# Changes to a minibinder against a bacterial FMN reductase-like protein

The target was a bacterial NADPH-dependent FMN reductase-like domain-containing protein.

Target sequence: MNRLIISGSPRARGRSAGLAEALRFAFDEEGAGKTDLVLLSDVHIAPCTGCEACAANIGRNELYCIIADDMVRVRTLLNACDELVLVSPVYFAGAPAQLKSFLDRLQPYFYANWRAKPKRPASLYVVGEGGDPHGFVPLVGEVRSALAVAGFALKDVHDWVELISPDGALPEGADPVHDGRVHPASTYTCTSPDGTWPRSVQQGEV

Starting binder sequence: QRPLIPKTKEDLVEFERENAEWLLELKGEDPEFREAVEELLREMEEADDLDEAREIMSRQAKIYEEMLRR

Predicted complex (target, then binder):
């Protein structure tokens, strides 16, 4: 089994990088396959420009992007892996800009219809200082939506918020794979309080 | 300094050479994979224009994926 770990933090060192390295070590100890690690802080992935060149190249050049940067390296590993592991801090309830750029650059997979392929499992490990009143539901939503386009199903979310030191040190003896607070990704839905706005009120109730 | 959006075949070839160096450092102990990467570069250098080189680069991506899965 080939695993790819992507750390979405802008920091080369810190909670996300620390957890990502601990996960890599733990998976390597399993001996069940290969584990690749990408720190998005170590690569240059420009934001998607919305140019639609990927759409124009369907049937000729699949997964084409006109931007020649490190996304091509990440894409190579992403396409070859059997399982994806994302590690991310929470920035304003959502993804850091570096992770969001990677997610947006998955646009060619939308036009190549990779969402119709058999789903590969993905998991999200969330780190942070805590204290966001909105939690990290938007982060899970962004990740889940983008990964589905690339042919992954986000299965589990491992909540490590408030559990990792700022320098990336895990608690003594912690198992990076299992010791977070684990929940199905469906737990983190953006529940609209649809019952908060009765439709009759919105449509002209006096 | 190579532009982020390549304008010439030479720009794209240099970009792919950089990617190839990274790939070979990561996975290049497999001689079959090394040969596949080096063949891509040769094919791209022999392409008539930028569009042909992009097509070659894209086709080889599937070969890399299959070899890396092994």
């Amino acid at each position: 089994m080939n695993r790819l770990i992507i750390s979405g933090s802008p920091r080369a060192r810190g909670r996300s990088a620390g957890l990502a390295e601990a996960l890599r070590f733990a998976f390597d100890e399993e001996g069940a396959g290969k584990t690749d690690l990408v720190l998005l802080s170590d690569v240059h992935i420009a934001p998607c420009t919305g140019c639609e060149a990927c759409a124009a190249n369907i049937g000729r050049n699949e997964l084409y992007c006109i931007i020649a940067d490190d996304m091509v390296r990440v894409r190579t590993l992403l396409n070859a892996c059997d399982e994806l592991v994302l590690v991310s801090p929470v920035y304003f309830a959502g993804a850091p800009a570096q992770l969001k750029s990677f997610l947006d650059r998955l646009q060619p997979y939308f036009y190549a219809n990779w969402r119709a392929k058999p789903k590969r499992p993905a998991s999200l490990y969330v780190v942070g200082e805590g204290g966001d009143p909105h939690g990290f539901v938007p982060l899970v939503g962004e990740v889940r939506s983008a990964l589905a386009v690339a042919g992954f199903a986000l299965k589990d979310v491992h909540d490590w918020v408030e559990l990792i030191s700022p320098d990336g040190a895990l608690p003594e003896g912690a198992d990076p794979v299992h010791d977070g607070r684990v929940h199905p990704a469906s737990t983190y839905t953006c529940t609209s309080p649809d019952g908060t706005w009765p439709r009759s009120v919105q449509q002209g109730e006096v | 300094q190579r532009p982020l959006i390549p304008k010439t075949k030479e720009d794209l070839v240099e970009f792919e050479r950089e990617n190839a160096e990274w790939l070979l450092e990561l996975k290049g102990e497999d001689p079959e994979f090394r040969e596949a990467v080096e063949e891509l570069l040769r094919e791209m250098e022999e392409a008539d224009d930028l569009d042909e080189a992009r097509e070659i680069m894209s086709r080889q991506a599937k070969i890399y994926e299959e070899m890396l899965r092994r």

Every structure and binding outcome here was predicted by computation, not measured.

## Round 1: D51E

The binder change D51E was predicted to be harmless, with no clear gain. In helix 3, D51 had no steady target contact, whereas the longer glutamate reached a salt bridge with target R60. Binder L23 also settled against target T76. These additions brought no evident advantage, and the starting design remained the current lead.

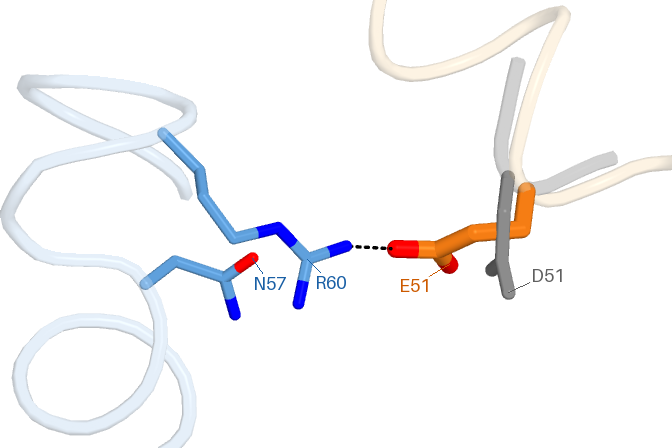
D51E near target N57 and R60, with the old side chain gray, the new one orange and target residues blue. Here and below, any dashes link polar atoms that lie close in one sampled model; the discussion ignores those that don't recur across predictions.

## Round 2: R2M and I5L

R2M and I5L together came out behind in the prediction and were dropped. In the binder's N-terminal loop, methionine could not replace the R2 hydrogen bond to the backbone of target A68, and L5 only grazed target I66, where I5 had packed. Contacts also shifted elsewhere, including loss of the salt bridge from binder K27 to target D36. Either change may have been responsible.

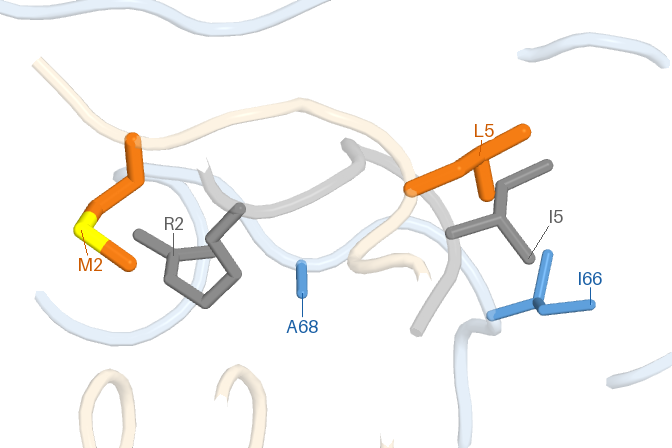
I5L and R2M with target I66 and A68.

## Round 3: R54H

R54H was predicted to be helpful and entered the current lead. The helix 3 arginine had hydrogen-bonded to target N61 and Y64, while histidine kept only the packing against that tyrosine. A compact ring may have suited this target loop better than a long, charged side chain, but the contacts alone did not explain the gain.

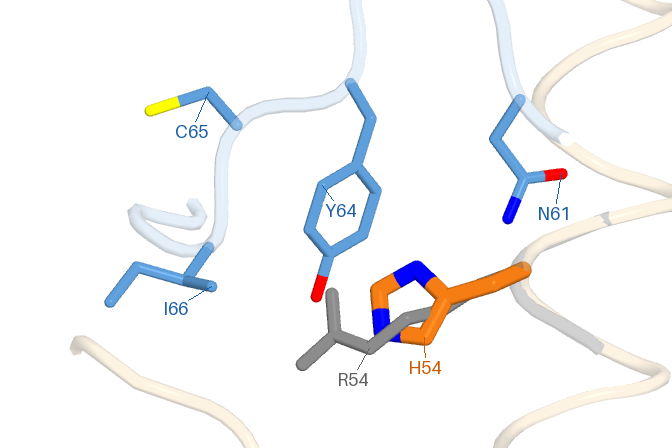
R54H beside target N61, Y64, C65 and I66.

## Round 4: L4I, P6A and F15P

For L4I, P6A and F15P, the predicted effect was strongly negative, and none was kept. The binder could no longer be placed reliably. Previously, its L4 had lain against target I67 and D69 and formed a backbone hydrogen bond with A68. Binder P6 had touched target A68, and binder F15 had covered target A68, D69 and V72. Proline may also have distorted helix 1, though the effects were inseparable.

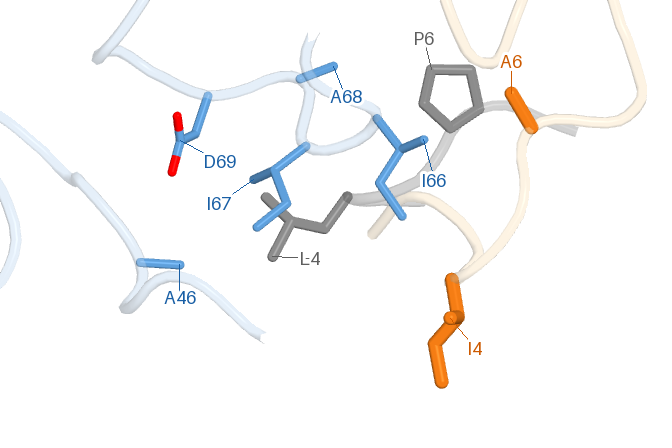
L4I and P6A, laid onto the earlier design's pose, with target A46 and I66 through D69.

## Round 5: F15W and S58H

F15W with S58H was expected to hurt badly, so the current lead stood. Binder F15 had rested on target A68, D69 and V72, and binder S58, in helix 3, on target N61. The variant gave no trustworthy bound arrangement. Both replacements were larger, making crowding at either site a plausible cause.

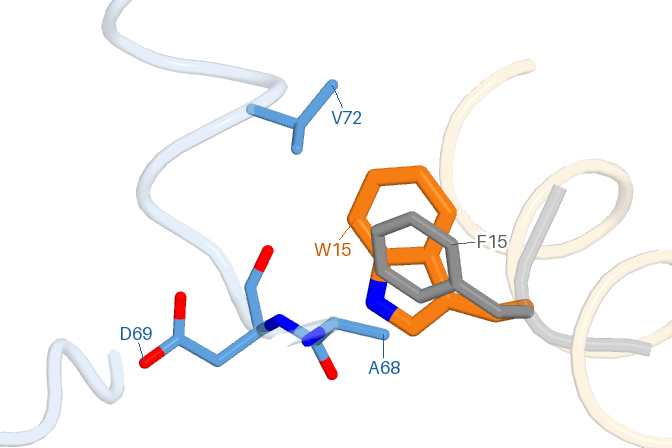
F15W with target A68, D69 and V72.

## Round 6: L4Q and L68F

L4Q plus L68F came out far behind in the prediction and was discarded, again without a dependable placement. Binder L4 had packed along the target loop at I67 and D69, while binder L68, late in helix 3, had met target A80 and N2. Polar glutamine may have weakened the first patch, or the bulky ring may have fitted the second poorly.

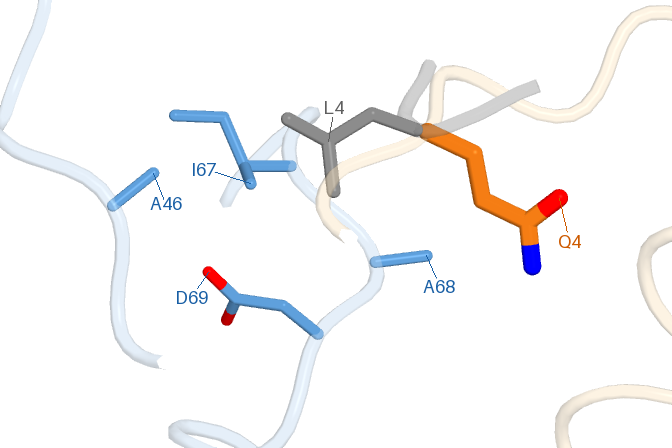
L4Q near target A46, I67, A68 and D69.

## Round 7: E16Q, R42E and D51E

With E16Q, R42E and D51E, the predicted effect was strongly positive, and all three joined the current lead. Binder D51 had only brushed target R60, but E51 packed against it and formed a salt bridge. Binder I5 and W22 gained packing with target I67 and T76, respectively. Positions 16 and 42, in binder helices 1 and 2, had no steady target contact before or after.

D51E alone had made the same bridge without benefit in round 1. The gain may therefore have depended on indirect effects of the other changes, or on H54 now being present.

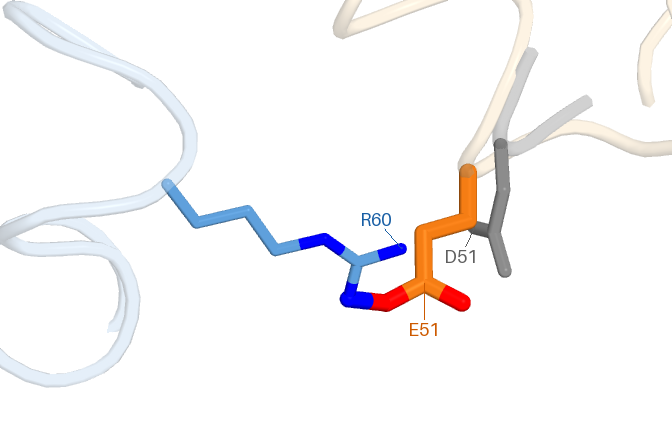
D51E beside target R60.

## Round 8: L40D, H54R and K62P

L40D, H54R and K62P came out level in the prediction and were not adopted. Binder position 40 stayed off the interface, and R54 packed against target Y64 as histidine had. Proline removed the salt bridge from binder K62 to target E62, suggesting that this bridge was dispensable. The contacts did not explain why a helix 3 proline and the reversal of R54H were tolerated.

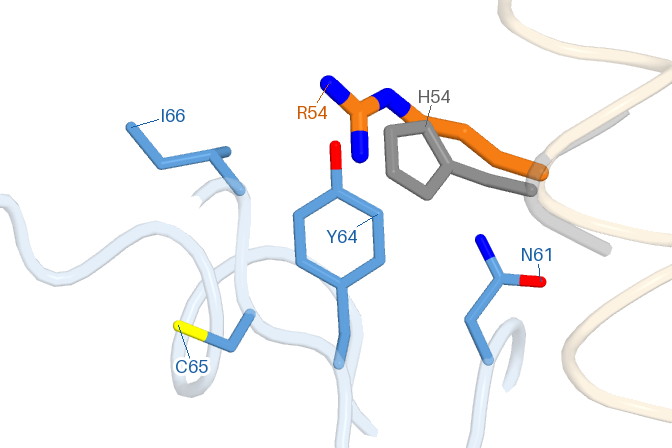
H54R with target N61, Y64, C65 and I66.

## Round 9: L4Y and Q60Y

L4Y and Q60Y were expected to help, and the pair was carried into the current lead. Binder Y4 preserved the backbone hydrogen bond to target A68 and packed there instead of on I67 and D69. Binder P3 took over from I5 against target I67, while binder R2 lost its bond to target A68. Neither residue at binder position 60 made steady contact. The rearranged loop packing was a plausible source of the gain, although an indirect contribution from Y60 remained possible.

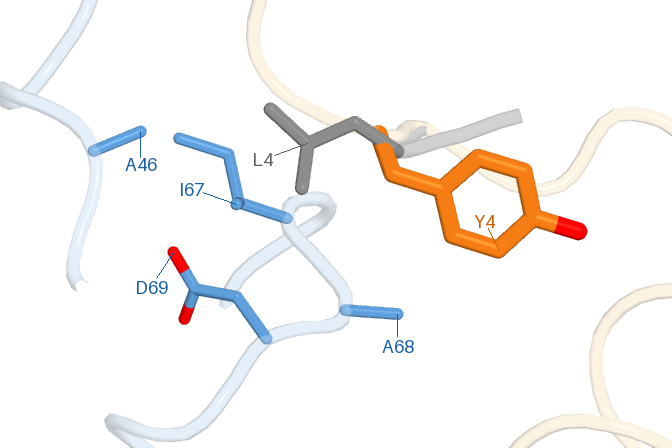
L4Y near target A46, I67, A68 and D69.

## Round 10: L26M

The predicted effect of L26M was neutral, leaving the current lead in place. Leucine in helix 1 had packed against target L77, which methionine only skimmed. This contact seemed to tolerate loosening, at least with another nonpolar side chain.

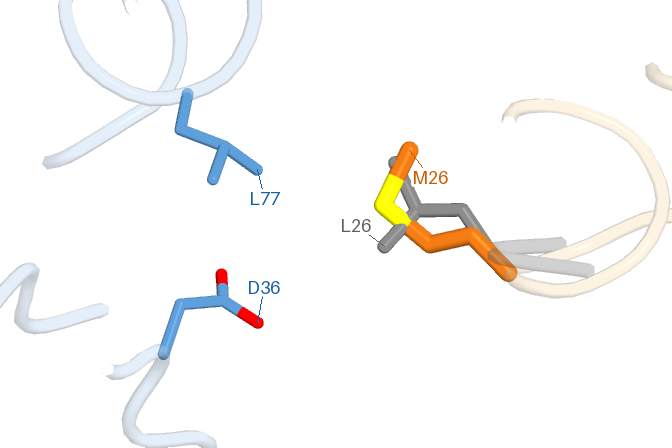
L26M with target D36 and L77.

## Round 11: Y4F

Y4F was predicted to be harmless, and the current lead kept its tyrosine. Phenylalanine retained both the packing and the backbone hydrogen bond with target A68, while binder I5 regained contact with target I67. The tyrosine hydroxyl thus appeared unnecessary in this loop.

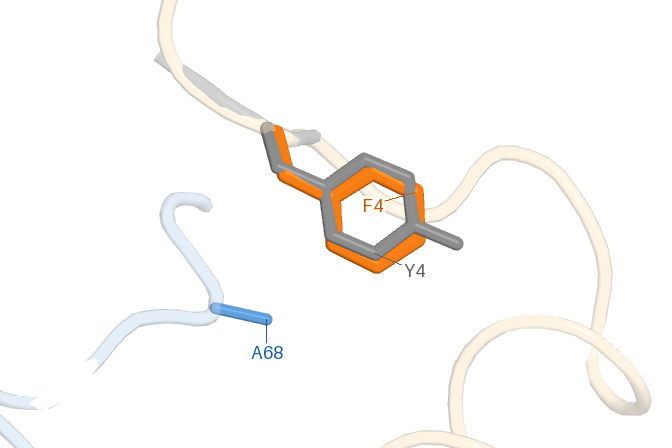
Y4F beside target A68.

## Round 12: E65S

E65S was predicted to be harmful and was set aside. From helix 3, glutamate had lain against target T76 and N79 and hydrogen-bonded to N79. Serine made only glancing contact with these residues and target A80, probably because it was too short. A new hydrogen bond from binder Q1 to target H44 did not make up the difference.

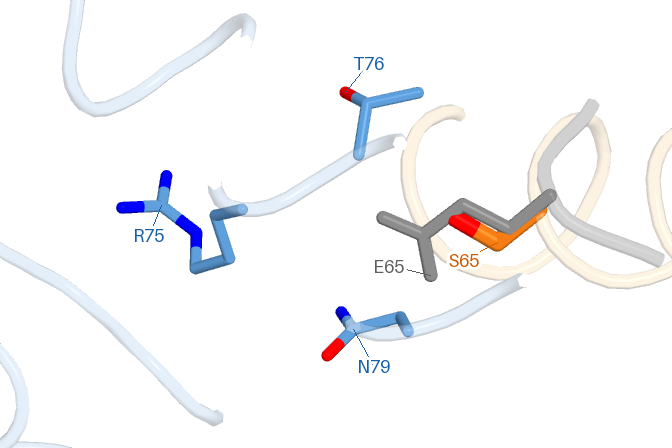
E65S near target R75, T76 and N79.

## Round 13: L68Q

L68Q came out far behind in the prediction, so leucine stayed. It had packed against target A80 and bonded through its backbone to target N2, whereas glutamine scarcely met either. Despite some new contacts elsewhere, binder L26 lost target L77, and binder E65 lost its packing on target T76 and its bond to N79. A nonpolar side chain here seemed to help seat the binder along the target helix.

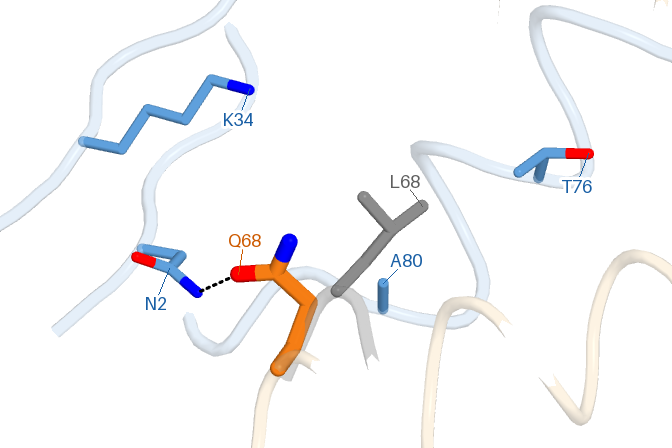
L68Q with target N2, K34, T76 and A80.

## Round 14: S58T and E65F

Together, S58T and E65F were predicted to be very harmful and were not retained. Binder S58 had hydrogen-bonded to target N61 and the backbone of target E62, but threonine merely leaned on N61. Binder F65 still touched target N79, without glutamate's hydrogen bond or its packing on target T76. Losing polar contacts at both helix 3 sites probably mattered, though their shares were unresolved.

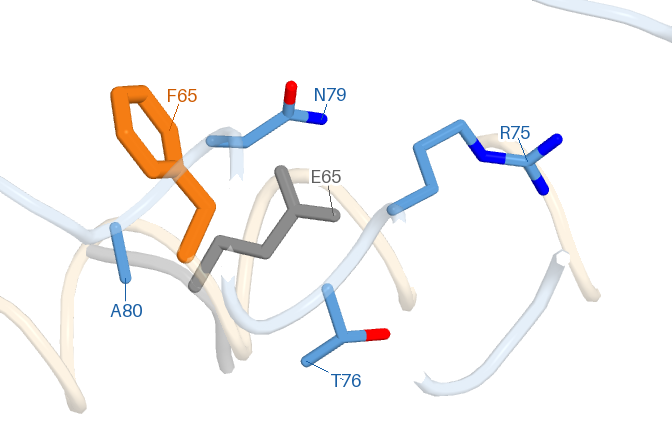
E65F near target R75, T76, N79 and A80.

## Round 15: I5D and W22Q

For I5D with W22Q, the predicted effect was sharply negative, and the current lead was unchanged. No reliable complex emerged. Binder I5 had rested on target I66, while W22 in binder helix 1 had spanned target R73, T76 and L77. The polar replacements likely removed important hydrophobic packing at one or both sites.

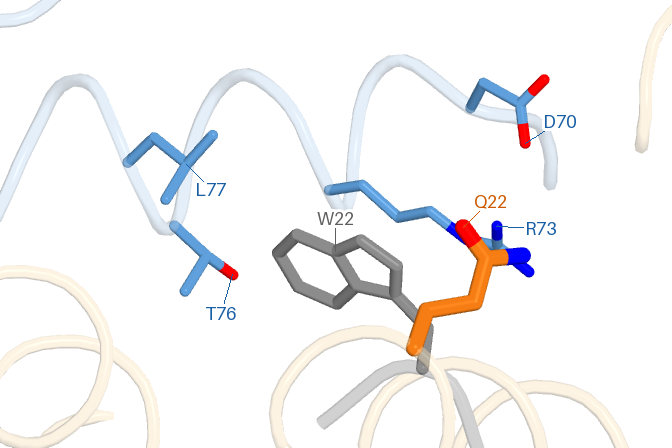
W22Q, laid onto the earlier design's pose, with target D70, R73, T76 and L77.

## Round 16: Y4F, E18R and L68Y

Y4F, E18R and L68Y were expected to hurt greatly and were rejected. Binder F4 kept its contacts with target A68, and its neutral result in round 11 pointed toward the other changes. In helix 1, E18R gave up a faint contact with target R73 and may have introduced charge repulsion.

Binder Y68 spread across target K34, D36, L77 and A80, hydrogen-bonding to D36 but losing the backbone bond to target N2. Binder W22 and Y64 both lost their packing on target T76. The larger ring may have gained its contacts by displacing the rest of the interface, but it was not tested alone.

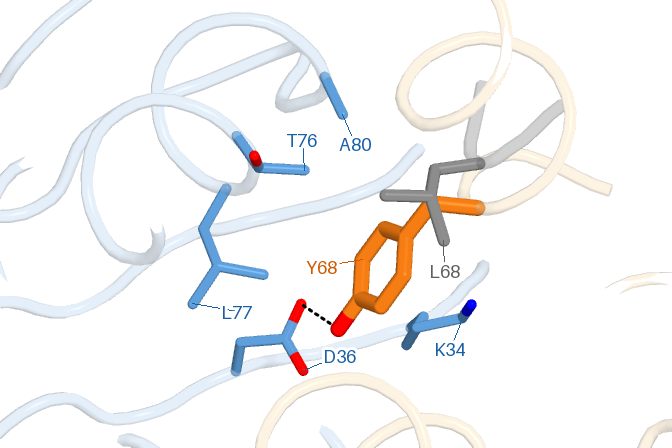
L68Y among target K34, D36, T76, L77 and A80.

## The final design

The best design was the round 9 lead, carrying L4Y, E16Q, R42E, D51E, R54H and Q60Y. It came out far ahead of the start in the prediction, with a confidently modeled interface.

Final binder sequence: QRPYIPKTKEDLVEFQRENAEWLLELKGEDPEFREAVEELLEEMEEADDLEEAHEIMSRYAKIYEEMLRR

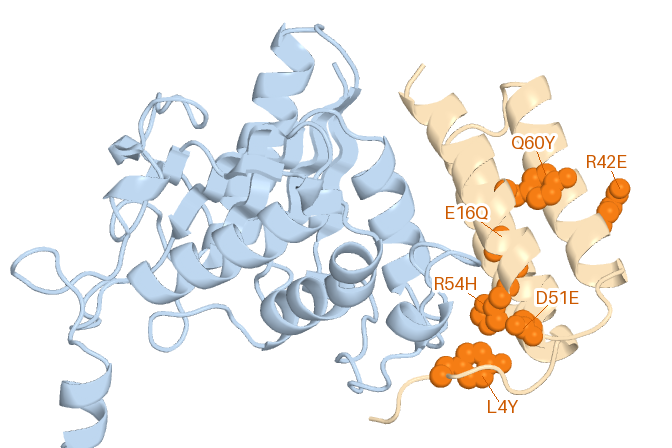
The whole final complex, with the target pale blue, the binder pale orange and side chains that differ from the start as orange spheres.

## What the predictions favored

Along the target helix from V72 to A80, the predictions favored hydrophobic packing from binder F15, W22 and L68, with E65 long and polar enough to bond to target N79. Single changes supported L68 and E65, while the evidence for F15 and W22 came from combinations.

At target I66 to A68, they favored a binder loop with nonpolar P3, I5 and P6 and a backbone hydrogen bond from position 4, where tyrosine and phenylalanine served about equally. Facing target R60 to Y64, the preferred binder offered acidic E51 and E55 to the arginine, compact H54 to the tyrosine, and small, hydrogen-bonding S58 to the residues between.

The clearest binder changes to avoid were shortening E65 to serine and making L68 polar. Combinations with aromatic rings at 65 or 68, larger residues at 58, replacement of F15, or L4Q, I5D or W22Q also fared badly. Added contacts alone did not guarantee better predicted binding.